Mutations in a minibinder against a Corynebacterium DUF1877 family protein

Target sequence: MGIRYYAYPLHPDHYEAAAKDPRPFLSDDPLGDAWGLVPNGDGTSTMGGKAVPPMLYLDKCWPHLQRLTTTPLGGHSPAHALFAGEPTMLDGGVGWEGFSKALSPAEMKVIAEDLKDATLFDDRDAFEPTVIEDMPSELHYAQHYLEKAKDFAQEMSDKGLGAVYLIA

Starting binder, 76 residues: MIFDYDLELYTEEQREELFREIIEELEKAMAQGDEETVEDLLEELIFEFPDELIIIFNADGSIEIIFNGETFRIGN

Computed backbone of the complex, before any changes:
Amino acid sequence: MGIRYYAYPLHPDHYEAAAKDPRPFLSDDPLGDAWGLVPNGDGTSTMGGKAVPPMLYLDKCWPHLQRLTTTPLGGHSPAHALFAGEPTMLDGGVGWEGFSKALSPAEMKVIAEDLKDATLFDDRDAFEPTVIEDMPSELHYAQHYLEKAKDFAQEMSDKGLGAVYLIA
Amino acid sequence: MIFDYDLELYTEEQREELFREIIEELEKAMAQGDEETVEDLLEELIFEFPDELIIIFNADGSIEIIFNGETFRIGN
């Protein structure tokens, strides 16, 4: 179903504020950012194919990346911090409240280092059909977004930036 | 690095058939007002054809998809 992951660069000067409340540091339209929606000036919009601001978009792949960063005994690798959390389902079965969190520049550096050697290729049996439903290539889908996460984390680490993310 | 599994699974002909199948499902979802399925199908188009499409959202809620020089109009 439609719960997706979005992350944005966070300047270190904003980390203390974002750690208390990440919401002001998130986009008002994360899916539009992910799809690169550009107004044309005539009431139409074009999907640009690239996110308008720098961001990490994982679509619905975030549970696979949580599983990838969880050991058999239930411990978490350092990179798990980038994917941790889940939305809160609302009473009455109507919708959910998004989960959001800020990560420091130091955390992003540790995450980037941990992700360098991560791969899904050697553990195909970890992908149950009930986790990734009806995707043309479940392994290719998950590997695609893992590579996006590696690139984002490396970019934040290289620039001395943190991140703020949303699962909603 | 992306694995080569995608290249091994699809010829050009298979990719065009996939595109047509997604367009058919998108037409159904739009006609039914199934916004979640519309979003999922648009996401699949972007994932499978990342640099091969131009997608335009019109003010009346219709969608135009340009693929291989051909325009597909959905929703009107």

The target site combines helical residues, including W35 and H140 to Y145, with a strand running from S45 to M47 and the basic residues R4 and K60. The binder lays its second helix across this surface and pairs its first strand with the target's strand. All structures and outcomes here are computed predictions, with no assay behind them. Each mutant is compared with the baseline, the best design up to that point, and mutation positions refer to the binder.

1. The first mutant changes E to Y at position 36, L to A at 42 and I to R at 55. It scores far below the baseline. No reliable complex is predicted. The original side chains rest on target M1, W35 and M47, respectively, so shrinking the leucine and charging the isoleucine plausibly remove nonpolar contact.

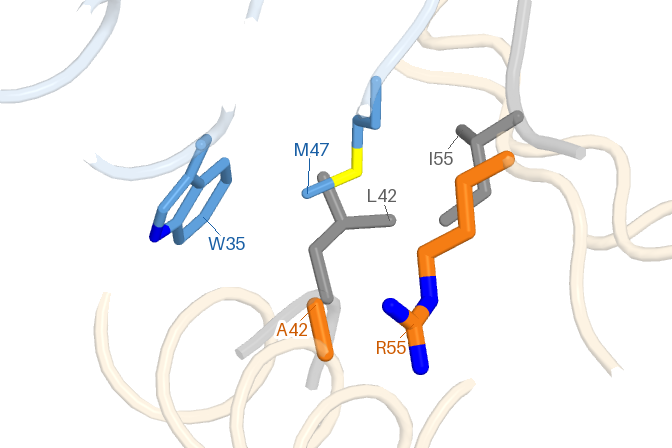
I to R at 55 and L to A at 42 near target W35 and M47, with old side chains gray, new ones orange and target residues blue. Only one of the repeated predictions is pictured each time, with dashes for its possible hydrogen bonds; the text counts only contacts that most of the models share.

2. Changing D to F at position 4, A to P at 59 and E to D at 64 is computed to be favorable, and this mutant becomes the baseline. Binder F4 packs against target Y141 and forms a backbone hydrogen bond to S137, where aspartate had no lasting contact. Binder P59 settles against target G43 and T44, while position 64 stays off the interface. Either new nonpolar contact could explain the gain.

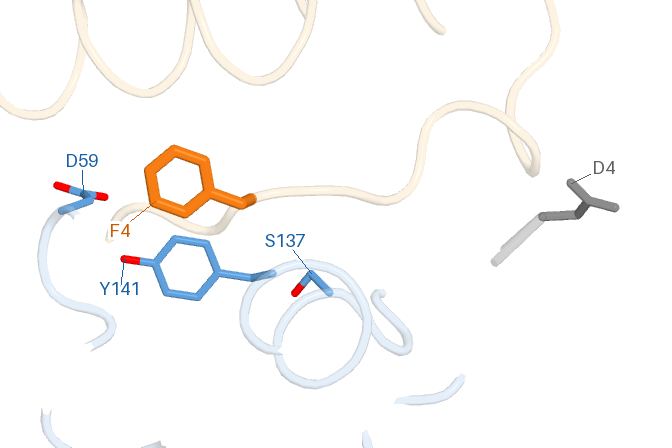
D to F at 4 with target S137 and Y141, the old binder laid onto the new pose.

3. With F to L at position 3, D to N at 40 and F to M at 47, the mutant scores below the baseline. At 40, salt bridges to target R4 and K60 give way to a hydrogen bond with K60. Methionine keeps target H144 but loses H140 and Y141, and the binder shifts. Both charge and aromatic packing may matter here.

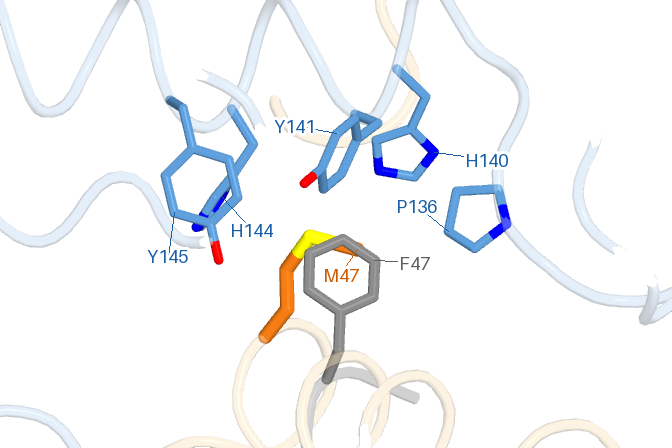
F to M at 47 beside target H140, Y141, H144 and Y145.

4. The combination of E to F at position 39, D to Y at 40, F to Y at 57 and P to H at 59 is computed to be strongly unfavorable. The binder cannot be placed with confidence. Losing both acids that pair with target R4 is a likely cause, though the other mutations may contribute.

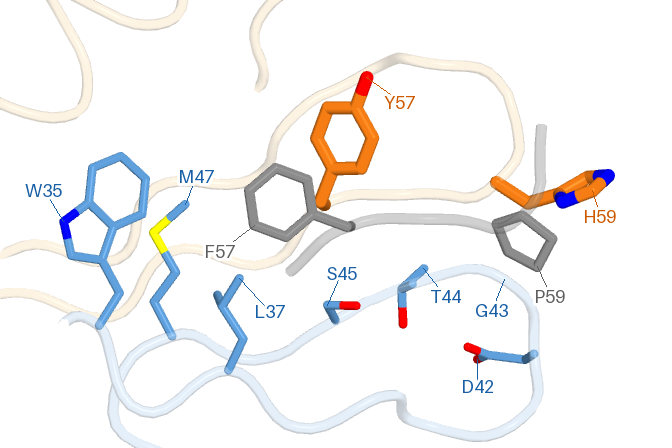
F to Y at 57 and P to H at 59 near target W35, L37, G43, T44 and M47.

5. Mutating E to M at position 36, E to Y at 39 and D to E at 40 gives a design that scores well below the baseline. Binder M36 and Y39 still touch target M1 and W35, but the hydrogen bond to the M1 backbone is gone. Neither 39 nor 40 now pairs with target R4. Binder E43 takes over that salt bridge in a shifted pose, apparently a poor substitute.

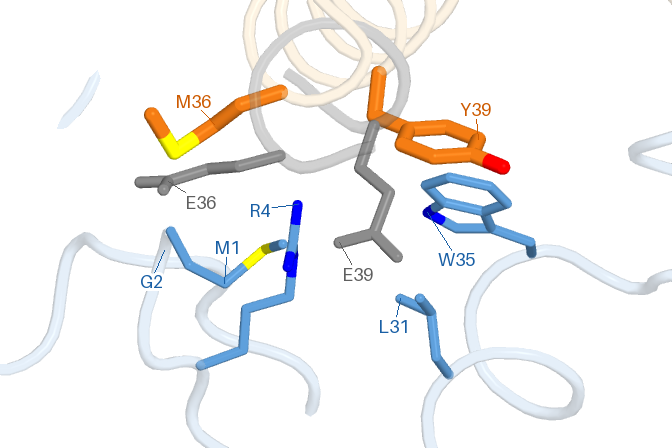
E to M at 36 and E to Y at 39 with target M1, R4 and W35.

6. F to W at position 4, D to A at 6 and E to L at 43 are together computed to be highly unfavorable. Binder positions 4 and 6 let go of target S137, Y141 and H140. Leucine still packs at 43 but cannot make glutamate's hydrogen bonds to target W35 and Y57. Removing an acid from beside target D59 evidently does not offset these losses.

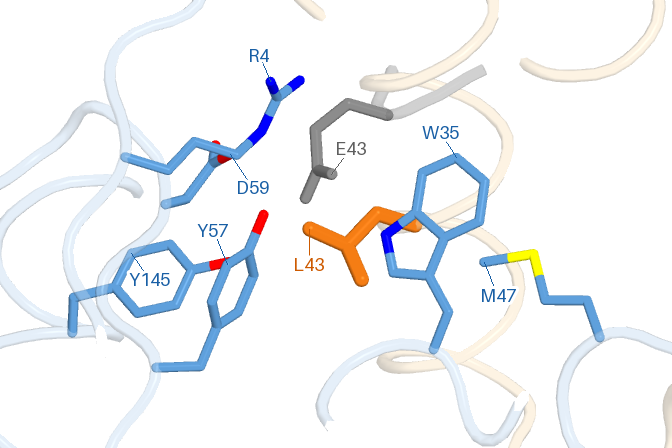
E to L at 43 among target W35, M47, Y57 and D59.

7. This mutant carries F to H at position 3, I to T at 55 and F to V at 57, and scores far below the baseline. Its docking is uncertain. Binder I55 and F57 both cover target M47 in the baseline, so shrinking them together may leave the paired strands too thinly packed.

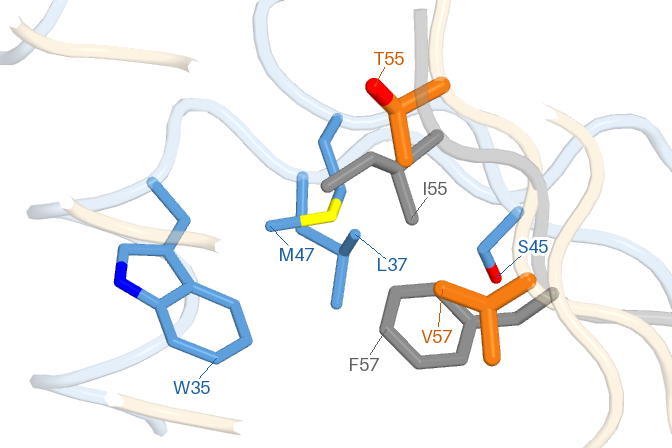
F to V at 57 and I to T at 55 near target W35, L37, S45 and M47.

8. E to L at position 36, I to Y at 46 and P to S at 59 are computed to be unfavorable as a set. Leucine loses contact with target M1, tyrosine keeps M47 but not W35, and serine only grazes G43 and T44. The pose moves and binder D40 parts from target R4, so the cost may be spread over several sites.

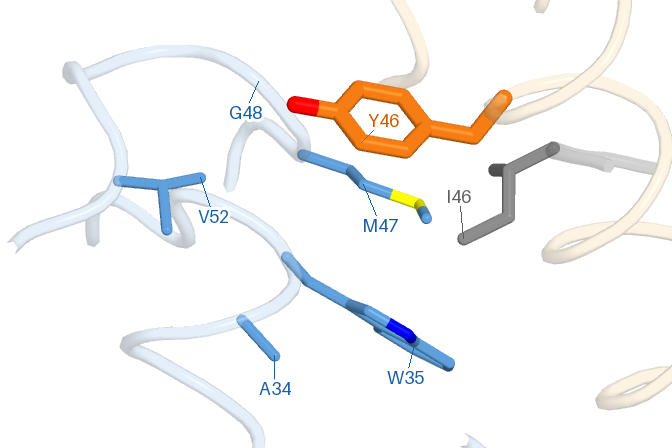
I to Y at 46 beside target W35 and M47.

9. Four conservative mutations, I to V at position 23, L to I at 42, I to L at 63 and T to V at 71, score above the baseline and are carried forward. Only position 42 touches the target, packing on W35 before and after. Binder F57 exchanges target M47 for S45. These contacts do not explain the gain.

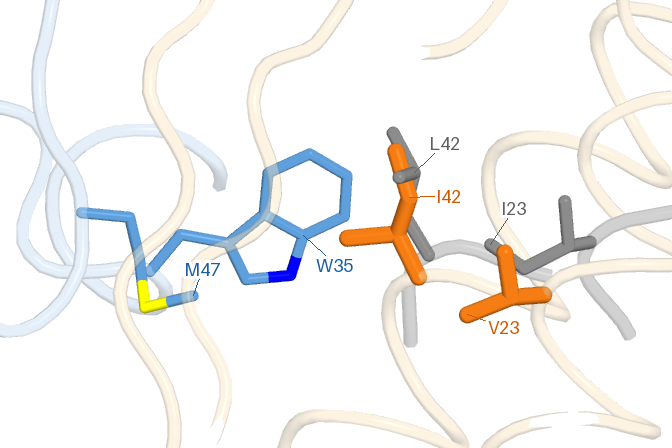
L to I at 42 and I to V at 23, with target W35 and M47.

10. The mutant with E to Q at position 17, I to F at 46 and N to R at 68 scores level with the baseline, which is retained. Positions 17 and 68 make no stable target contact. Binder F46 rests on target M47 but loses W35, while binder I42 and F57 pick up M47, an apparently even trade.

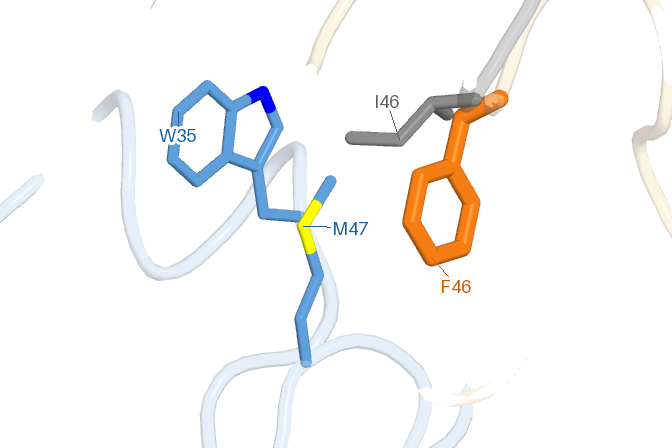
I to F at 46 next to target W35 and M47.

11. E to S at position 8, I to F at 46 and F to V at 57 are computed to be favorable and form the new baseline. Binder F46 now spans target W35, M47, G48 and G49. Valine gives up target W35 and L37 but packs on M47 and keeps the backbone hydrogen bond to S45. Binder D51 gains a salt bridge to target K50, and binder I56 reaches target T46. Since F46 brings no gain in mutant 10, the smaller residue at 57 may give its ring room, although S8, off the interface, could also contribute.

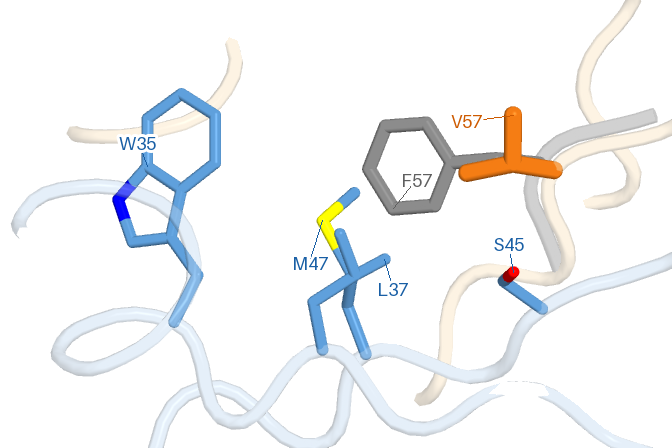
F to V at 57 with target W35, L37, S45 and M47.

12. A mutant with E to Y at position 36, D to W at 51 and I to S at 56 scores far below the baseline. Tyrosine packs on target M1, but tryptophan cannot keep the salt bridge to K50, and serine gives up the packing on T44 and T46. The binder shifts, suggesting that these peripheral contacts help hold it in place.

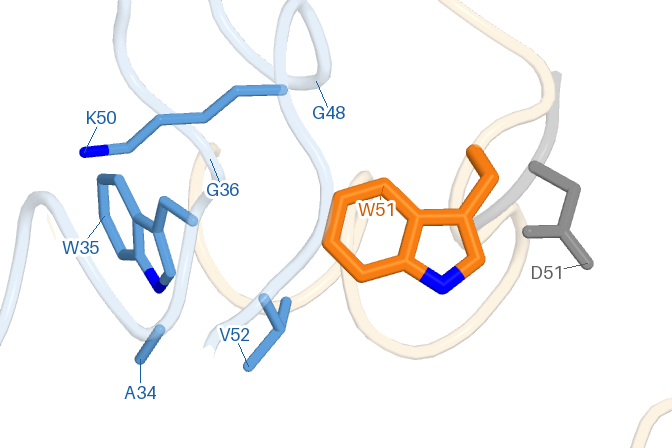
D to W at 51 near target G48 and K50, the old binder laid onto the new pose.

13. Changing E to Q at position 35, E to T at 43 and I to S at 54 is computed to be roughly neutral, so the baseline stands. Binder positions 35 and 54 have little or no target contact. Threonine keeps the hydrogen bond to target W35 and the packing on Y57, but loses the hydrogen bonds to Y57 and Y145. Relief of repulsion from target D59 may compensate.

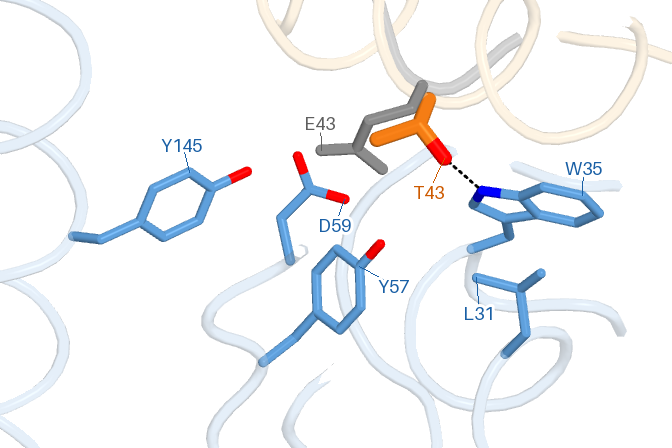
E to T at 43 among target W35, Y57, D59 and Y145.

14. With Y to K at position 5, E to Q at 17 and E to T at 43, the design scores about the same as the baseline and is not adopted. Threonine again bonds to target W35. Lysine loses tyrosine's backbone hydrogen bond to target H140, which therefore seems dispensable.

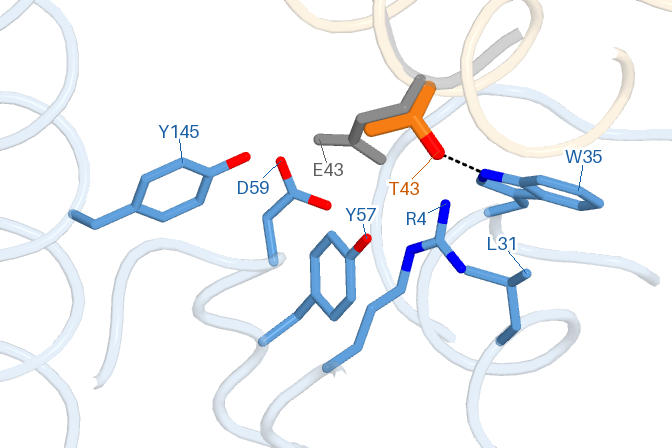
E to T at 43 with target R4, W35, Y57 and D59.

15. I to Y at position 42, F to N at 47 and P to H at 59 are computed to be very unfavorable. No dependable pose emerges. Asparagine is probably too small and polar to replace a ring that meets target H140, Y141, H144 and Y145, and tyrosine may crowd W35.

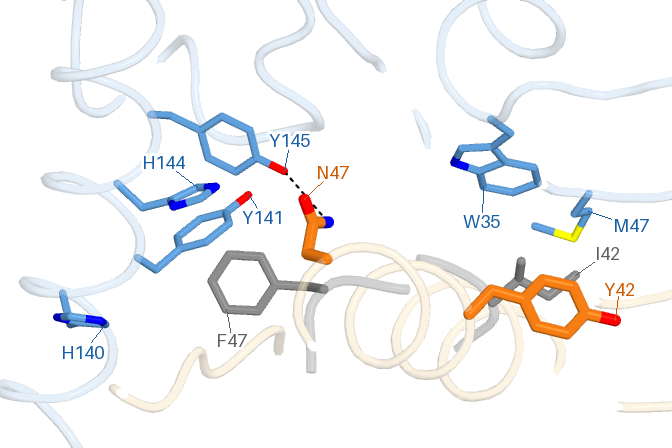
F to N at 47 and I to Y at 42 near target W35, H140, Y141, H144 and Y145.

The best design is mutant 11, which includes the mutations of mutants 2 and 9. It scores far above the starting binder, and its interface is predicted with confidence.

Final sequence: MIFFYDLSLYTEEQREELFREIVEELEKAMAQGDEETVEDLIEELFFEFPDELIIIVNPDGSLDIIFNGEVFRIGN

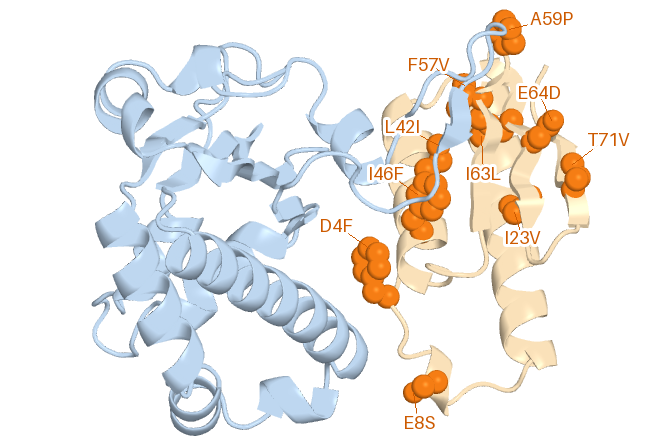
The final complex, with the target pale blue, the binder pale orange and side chains that differ from the start as orange spheres.

Because mutations come in groups, the preferences at single positions are inferences. The predictions favor nonpolar cover for target W35 and M47, supplied by binder I42, F46, I55 and V57, with the backbone at 55 and 57 pairing with the target strand. They favor phenylalanine at binder positions 4 and 47 against the helix bearing target Y141, and compact nonpolar residues, I56 and P59, along target G43 to T46. Binder E39 and D40 complement target R4, D40 also serves K60, and binder D51 pairs with target K50. Position 43 appears to need a hydrogen-bonding partner for target W35, either glutamate or threonine. The predictions argue against removing the acids at 39, 40 and 51, giving up the ring at 47, or making positions 55 and 56 polar.